Q: The target is the coenzyme Q-binding protein COQ10 START domain-containing protein from Galbibacter orientalis: MSIKITSHSGIYQLRVSQEVNASIKDVWEFFINPQNLNSLTPKDLDFKITSPKSNQTYKGQIITYSIKVLPLYRTNWVTEITQFENQSLFVDEQRLGPYKMLHHEHHFKKIDANKTLVEDIVTYKLPFGLLGRFIGGKIIRKRFVEIFTFRKEVIFNFF

The starting minibinder is: GEEEELEEAVAYSKAVMKALDDMLEMTLEEAAEVVERLRRRAANSPLLQPLFEIFMTYVQILFVGSPFAAPGARRLRRRR

Folding the sequences together gives this model.
Amino acid sequence: MSIKITSHSGIYQLRVSQEVNASIKDVWEFFINPQNLNSLTPKDLDFKITSPKSNQTYKGQIITYSIKVLPLYRTNWVTEITQFENQSLFVDEQRLGPYKMLHHEHHFKKIDANKTLVEDIVTYKLPFGLLGRFIGGKIIRKRFVEIFTFRKEVIFNFF
Amino acid sequence: GEEEELEEAVAYSKAVMKALDDMLEMTLEEAAEVVERLRRRAANSPLLQPLFEIFMTYVQILFVGSPFAAPGARRLRRRR
Repeated sequence: MSIKITSHSGIYQLRVSQEVNASIKDVWEFFINPQNLNSLTPKDLDFKITSPKSNQTYKGQIITYSIKVLPLYRTNWVTEITQFENQSLFVDEQRLGPYKMLHHEHHFKKIDANKTLVEDIVTYKLPFGLLGRFIGGKIIRKRFVEIFTFRKEVIFNFF
Repeated sequence: GEEEELEEAVAYSKAVMKALDDMLEMTLEEAAEVVERLRRRAANSPLLQPLFEIFMTYVQILFVGSPFAAPGARRLRRRR
């Protein structure tokens, strides 16, 4: 139920935790399926996975995206799954994209048979040094709070 | 002069920050028009062009967030 953002030396870290009334197996299977995460994306953001289709997520997997951000403006992102521990943790990291660094840990912990703790830890660095931080740092921070507040609501309502 | 160019860079930076703050409440067409106006204003100024590049990079971050973080949902607060 909490969202917390801290920063040090231009590196920001967002922590969001939520208890979910479902088994760790059901929660895990929801989150490792990219189609479930994609279904939470607004329809007006044309978000396409362009890497070869895979029926499983694994450590070392490269996932590529083509994203229409605005009319006549598409951008490409590349993400790597750098850690994958069944029913416990997966980590995705930007390999090509607009951040200087983007590292997203997805933690899952069994509380009991029908209750799971889900924690997101996002560590990011904005581009363009101090100038970029001055212009966009507060606005992007606000946006991350909005994104993860929405995500928590959807997860709560799904389970 | 130099003072006038600095004043314009400060004004442009403020316009960029306001545009980023307002953009998710615009239609896509309105957002595209703001982007075009900021591009044209920067096209005649070597001082402003880096600021426009920063703007466009942050537009990507703002709209997308993170690929695995259900990005860009429109507001659902009013239905809570």

A: All structures and binding changes here are computed, not measured.

Q: I'm considering ordering the Leu24→Asp + Leu62→Trp mutant. Should it bind better or worse than the starting binder?

A: Neither; it is predicted to bind about the same. Asp24 trades contact with target Arg143 for a salt bridge to Lys142, but sits near the like-charged Glu146, so the effects may cancel. Trp62 keeps leucine's contacts with target Ile140 and Arg143, including the backbone hydrogen bond, and loses Ile139. The start remains the running best.

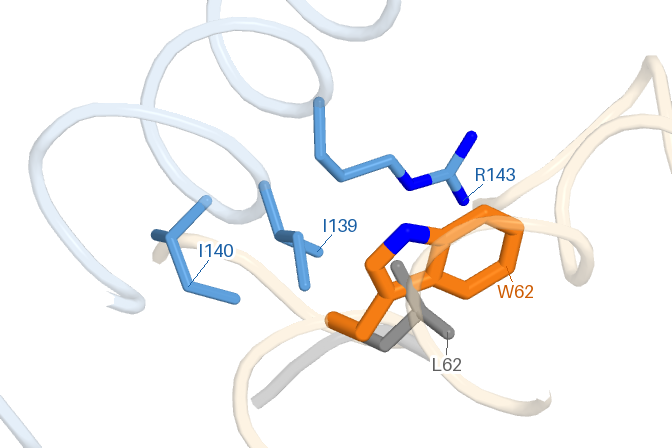
Leu62→Trp beside target Ile139, Ile140 and Arg143, with the old side chain gray, the new one orange and target residues blue. In every panel, a dashed line is a polar contact in that particular model; some don't hold up in repeat predictions, and the text doesn't count them.

Q: Is Met17→Leu + Ala73→Arg a stronger binder?

A: No, it is expected to bind about as well. Leu17 settles against target Leu131, Phe134 and Ile135, a greasy patch that methionine only grazed, while Arg73 just brushes target Pro42. Binder residues 58, 68 and 70 each lose a contact, perhaps offsetting the gain.

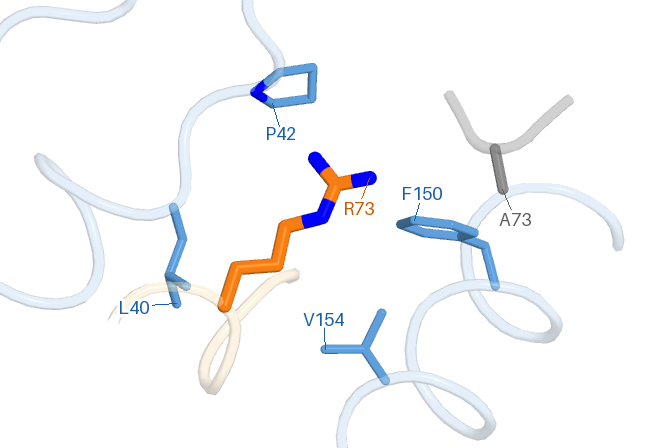
Ala73→Arg near target Leu40, Pro42, Phe150 and Val154, with the old binder overlaid on the new pose.

Q: Does Phe68→Tyr leave binding unchanged?

A: Yes, essentially unchanged in the prediction. The loop's aromatic ring stays against target Ile63, Ile81, Phe90 and Asp92 but loses Tyr65 and Thr79. The added hydroxyl makes no new hydrogen bond.

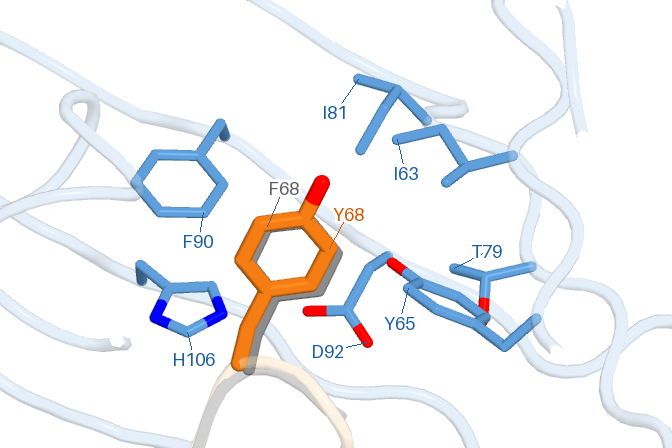
Phe68→Tyr among target Ile63, Tyr65, Thr79, Ile81, Phe90 and Asp92.

Q: Is Tyr58→Pro + Ser66→Tyr neutral for binding?

A: No, it is predicted to be detrimental. Tyr58, in the binder's third helix, lay against target Leu126, Pro127, Gly132 and Gly136 and hydrogen-bonded to the backbone of Pro127 and Gly132. Proline keeps none of this and tends to disrupt helices. Tyr66 reaches further than serine, meeting target Leu102, Phe144 and Phe148 and hydrogen-bonding to His104, but the binder moves on the target. Losing Tyr58 is a plausible cause, though the swaps are not separated.

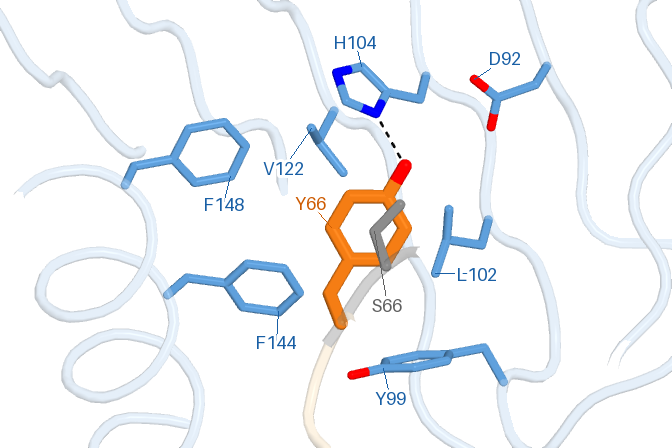
Ser66→Tyr among target Leu102, His104, Phe144 and Phe148.

Q: True or false: Phe68→Leu + Arg80→Tyr weakens binding.

A: False; predicted binding hardly shifts. Leu68 gives up most of the ring's contacts and the backbone hydrogen bond to target Arg151, touching only Leu37 and Asp92. Binder position 80 stays off the target. The contacts do not explain why this costs so little.

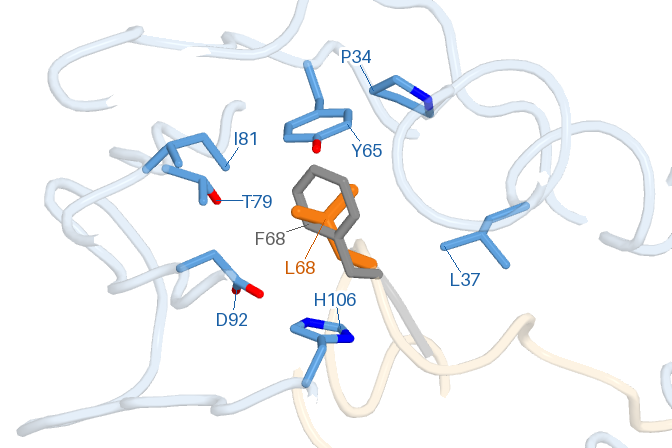
Phe68→Leu near target Leu37, Tyr65, Ile81 and Asp92.

Q: Would Ala70→Val bind better or worse than the running best?

A: Neither; the prediction is about the same. Valine keeps alanine's contact with target Leu40 and adds Phe150 and Arg151. This loop position evidently has room for a branched side chain, without much reward for it.

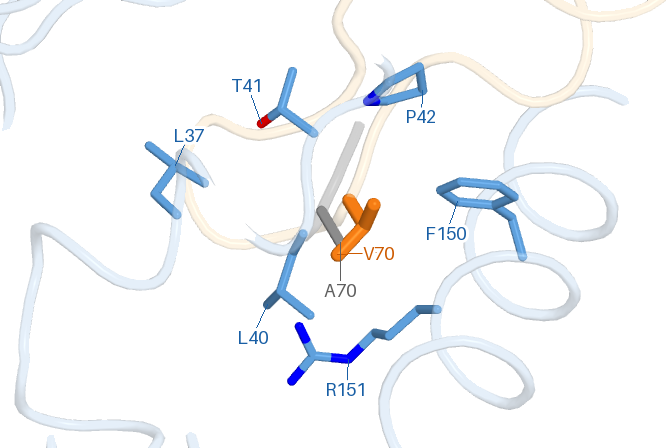
Ala70→Val beside target Leu40, Phe150 and Arg151.

Q: Does Thr57→Tyr + Leu76→Asp make a stronger binder?

A: No, modelled binding is similar. Tyr57 adds target Pro127 to the Pro98 and Phe128 that threonine already touched. Aromatic rings often stack well on prolines, but no net benefit shows here. Neither leucine nor aspartate at binder position 76 engages the target consistently.

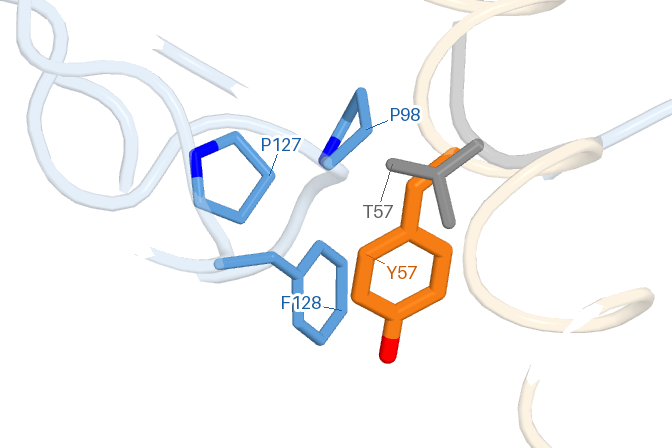
Thr57→Tyr beside target Pro98, Pro127 and Phe128.

Q: Does binding stay the same with Phe63→His + Leu76→Met?

A: Yes, it is predicted to stay about level. His63 rests on target Val69 and Leu70 as phenylalanine did, suggesting that a more polar ring can serve, and gains a backbone hydrogen bond to Arg143. Met76 reaches target Phe158, while binder Ala70 loses target Leu40.

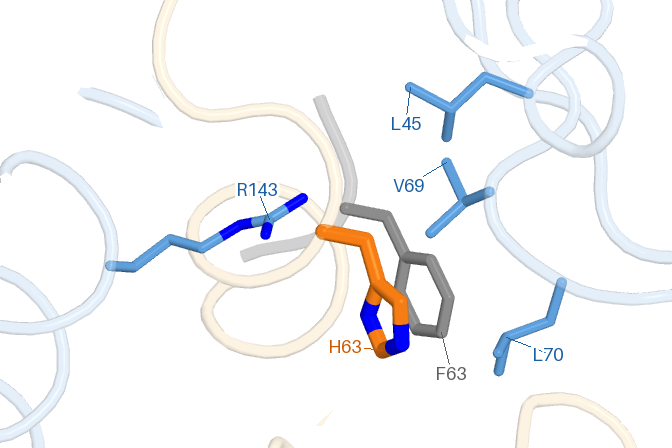
Phe63→His near target Val69, Leu70 and Arg143.

Q: Is Ala69→Gly a neutral change?

A: Yes, it is computed to be neutral. Removing the methyl group loses the contact with target Phe148, but the binder's loop gains backbone hydrogen bonds to target Arg151, Arg143 and Val69. These may compensate.

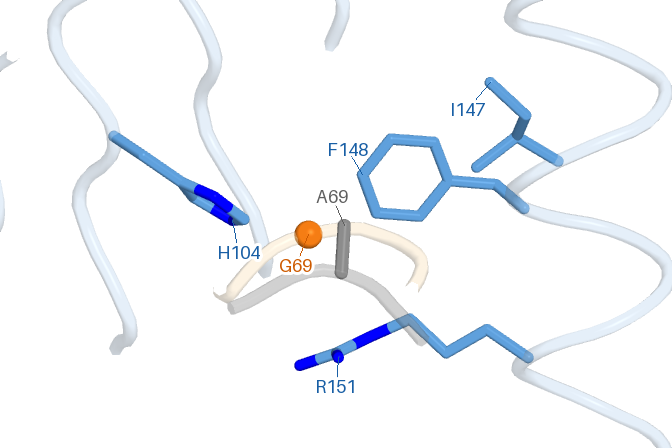
Ala69→Gly near target Phe148 and Arg151.

Q: True or false: Glu53→Pro makes a weaker binder.

A: False; expected binding scarcely moves. Neither residue holds a contact with the target. Position 53 lies early in the binder's third helix, where proline may be easier to accommodate than further along. The running best is still the start.

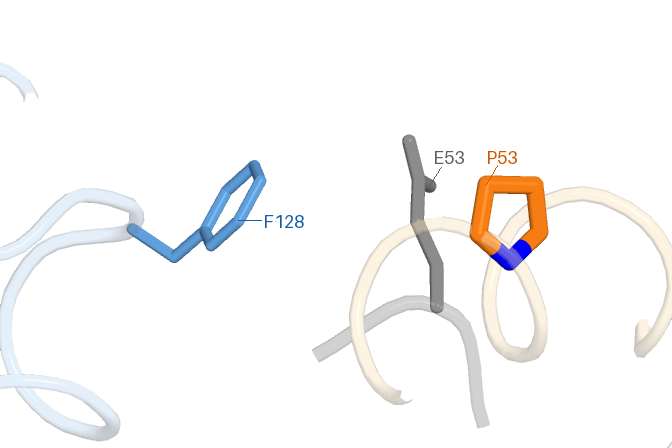
Glu53→Pro near target Phe128.

Q: If I order Ile54→Met + Pro71→Leu, should I expect better or worse binding?

A: Better; predicted binding improves, and this mutant becomes the running best. The longer, flexible Met54 keeps target Phe128 and extends to Leu131 and Ile135. Leu71 meets target Leu40, where proline had no lasting contact, and may also free the loop's backbone. Both add hydrophobic contact, so either could be responsible.

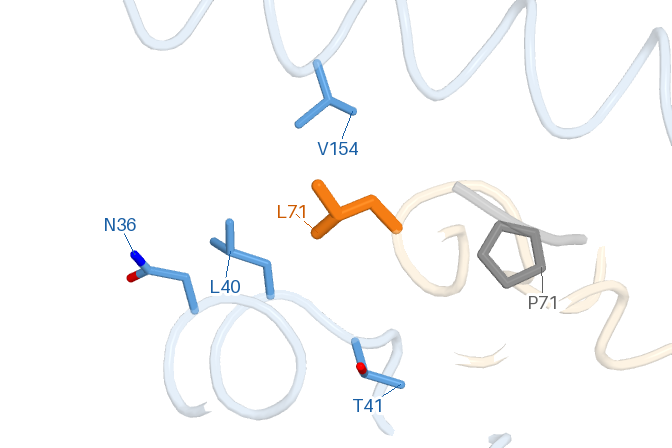
Pro71→Leu near target Leu40 and Val154, with the old binder overlaid on the new pose.

Q: On this background, is Phe68→Tyr a stronger binder?

A: Yes, it is predicted to be stronger, and it is carried forward. The ring trades target Ile63 and Ile81 for Leu37 while keeping Phe90, Asp92 and His106, a partly polar setting that could suit a hydroxyl. Binder Leu71 also gains target Ile155. The same swap was neutral earlier, so its value seems to depend on the surrounding binder, perhaps on how the loop sits.

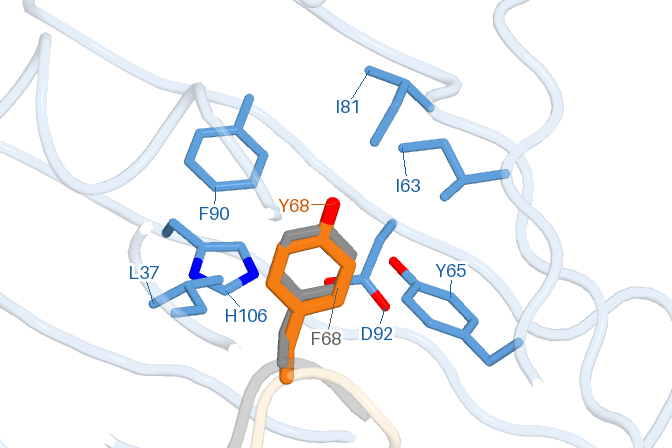
Phe68→Tyr among target Leu37, Ile63, Ile81, Phe90, Asp92 and His106.

Q: Does Ile61→Met + Pro67→Asp leave binding unchanged?

A: No, predicted binding goes down. Met61 keeps target Pro98 and Tyr99, exchanging Ile140 for Leu126 and Pro127. Asp67 loses proline's contacts with the aromatic target residues Phe47, Tyr65 and Trp77, and brings a negative charge near Asp92. Binder Tyr68 also loses target Phe90 and His106. The aspartate looks the likelier cause, but the pair is rejected together.

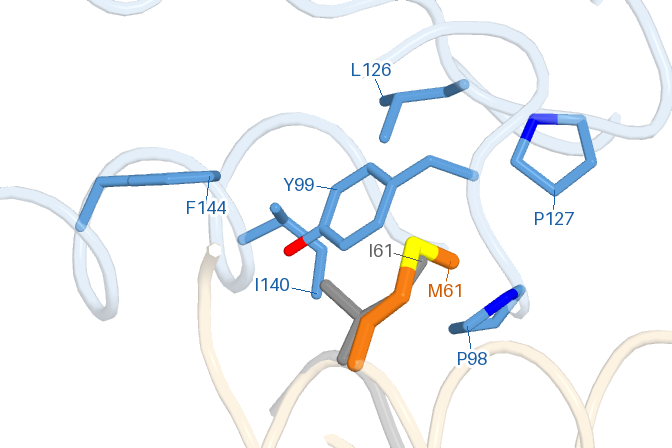
Ile61→Met among target Pro98, Tyr99, Leu126, Pro127 and Ile140.

Q: Is Tyr58→Leu + Gly72→Trp neutral for binding?

A: No, it is predicted to be strongly detrimental. Leu58 keeps target Pro127, Ile135 and Ile140, but loses Leu126, Phe128 and Gly132, and has no hydroxyl to bond with the Pro127 backbone. Trp72 presses against target Leu40, Phe150, Arg151 and Val154, where glycine made only glancing contacts, and its bulk may disturb the loop. Either swap could contribute.

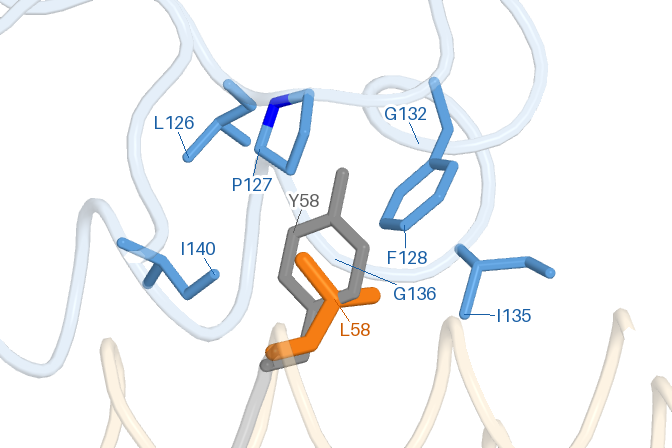
Tyr58→Leu among target Leu126, Pro127, Phe128, Gly132, Ile135 and Ile140.

Q: True or false: Ala31→Leu + Leu76→Trp weakens binding.

A: True; modelled binding is much weaker. Leu31, in the second helix, firms up a faint contact with target Leu70, but binder Phe63 loses that same residue. Position 76, which touches target Glu146 in the running best, meets Arg143 instead as tryptophan. Binder Met17 and Leu28 also lose target Ile135 and Asp44, respectively. The larger side chains may displace their neighbours, though the contacts do not single out either swap.

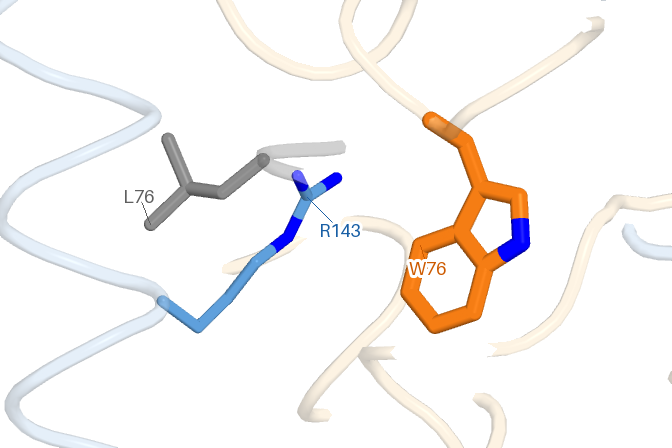
Leu76→Trp beside target Arg143, with the old binder overlaid on the new pose.

Q: Would Met17→Gln + Asp21→Glu bind better or worse than the running best?

A: Better, according to the prediction, and it becomes the running best. In the first helix, Gln17 gives up methionine's contact with target Phe134 but stays against Ile135 and hydrogen-bonds to its backbone. Glu21, one carbon longer than aspartate, now rests on target Ile139, as does binder Leu20. Long polar side chains may suit this edge by offering both a nonpolar stem and a polar tip, although the credit cannot be divided.

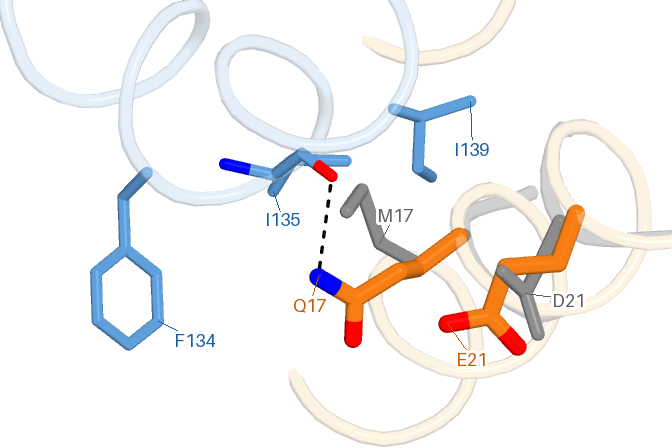
Met17→Gln + Asp21→Glu beside target Phe134, Ile135 and Ile139.

Q: Is Gln17→Val + Ala69→Glu a stronger binder?

A: No, it is expected to be weaker. Val17 cannot make glutamine's hydrogen bond and only skims target Phe134 and Ile139. Glu69 still touches target Phe148, but puts a charge in a largely hydrophobic spot without forming a salt bridge. Both are plausible costs, and neither swap is kept.

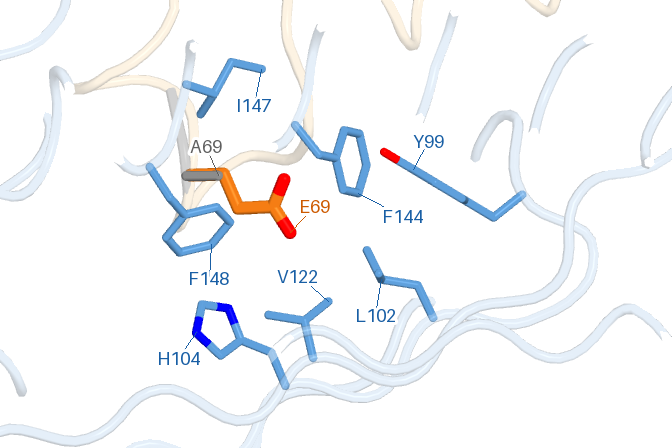
Ala69→Glu near target Leu102, His104, Phe144 and Phe148.

Q: Does Val35→Gln leave binding unchanged?

A: No, computed binding goes down, so valine stays. Gln35, in the second helix, touches target Leu70 more than valine did, but sets a polar amide against a hydrocarbon side chain. Further away, binder Pro67 loses target Phe47, and binder Arg74 loses its salt bridge to target Glu153. Those losses may outweigh the closer contact.

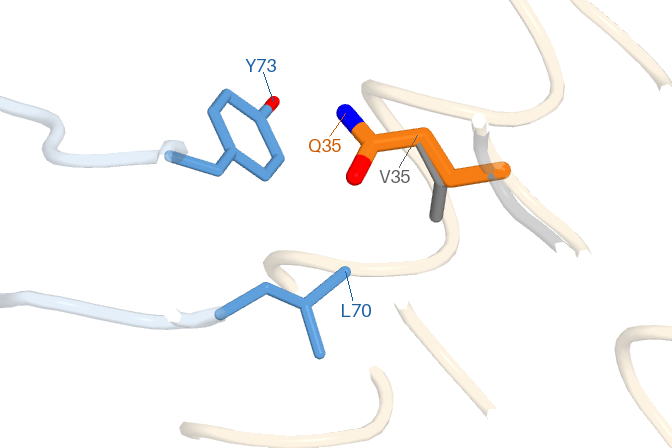
Val35→Gln beside target Leu70 and Tyr73.

Q: Which design is best overall?

A: The one carrying Met17→Gln + Asp21→Glu + Ile54→Met + Phe68→Tyr + Pro71→Leu. It is predicted to bind far better than the start, with a confidently modelled interface.

Its sequence is: GEEEELEEAVAYSKAVQKALEDMLEMTLEEAAEVVERLRRRAANSPLLQPLFEMFMTYVQILFVGSPYAALGARRLRRRR

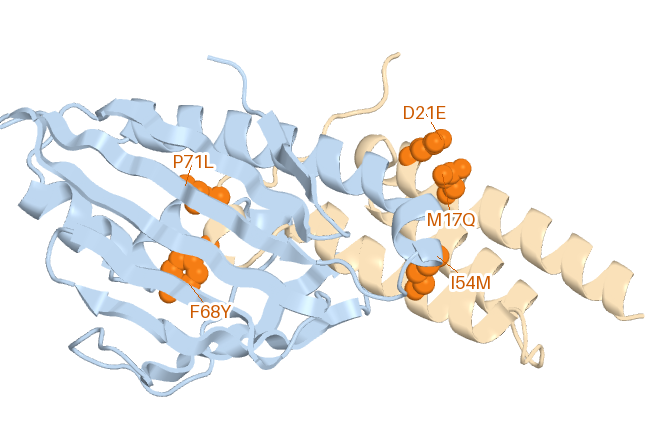
The final complex, with the target pale blue, the binder pale orange and side chains that differ from the start as orange spheres.

Q: What does this target want from a binder?

A: The predictions favor a largely hydrophobic third helix and following loop. In the helix, binder Met54 covers target Phe128 and Ile135, Ile61 and Leu62 meet target Ile140, and Val64 meets target Ile67 and Trp77. Binder Tyr58 adds a ring and hydrogen bonds to the target backbone at Pro127 and Gly132. Both mutants lacking it fare worse, though each carries another swap.

In the loop, they favor proline at binder position 67 against the target's aromatics, a small uncharged residue at 69, and leucine at 71 against target Leu40, Val154 and Ile155. Tyrosine at 68 helps once Met54 and Leu71 are present. Binder Arg74 and Arg75 pair with target Glu153 and Asp44. On the first helix, the long polar pair Gln17 and Glu21 is favored beside target Ile135 and Ile139.

They argue against glutamine at binder position 35 and, less certainly because the swaps come in pairs, against acids at 67 or 69, valine at 17, leucine at 31 and tryptophan at 72 or 76. Extra contact alone does not reliably improve predicted binding; the favored designs add it while keeping these anchors in place.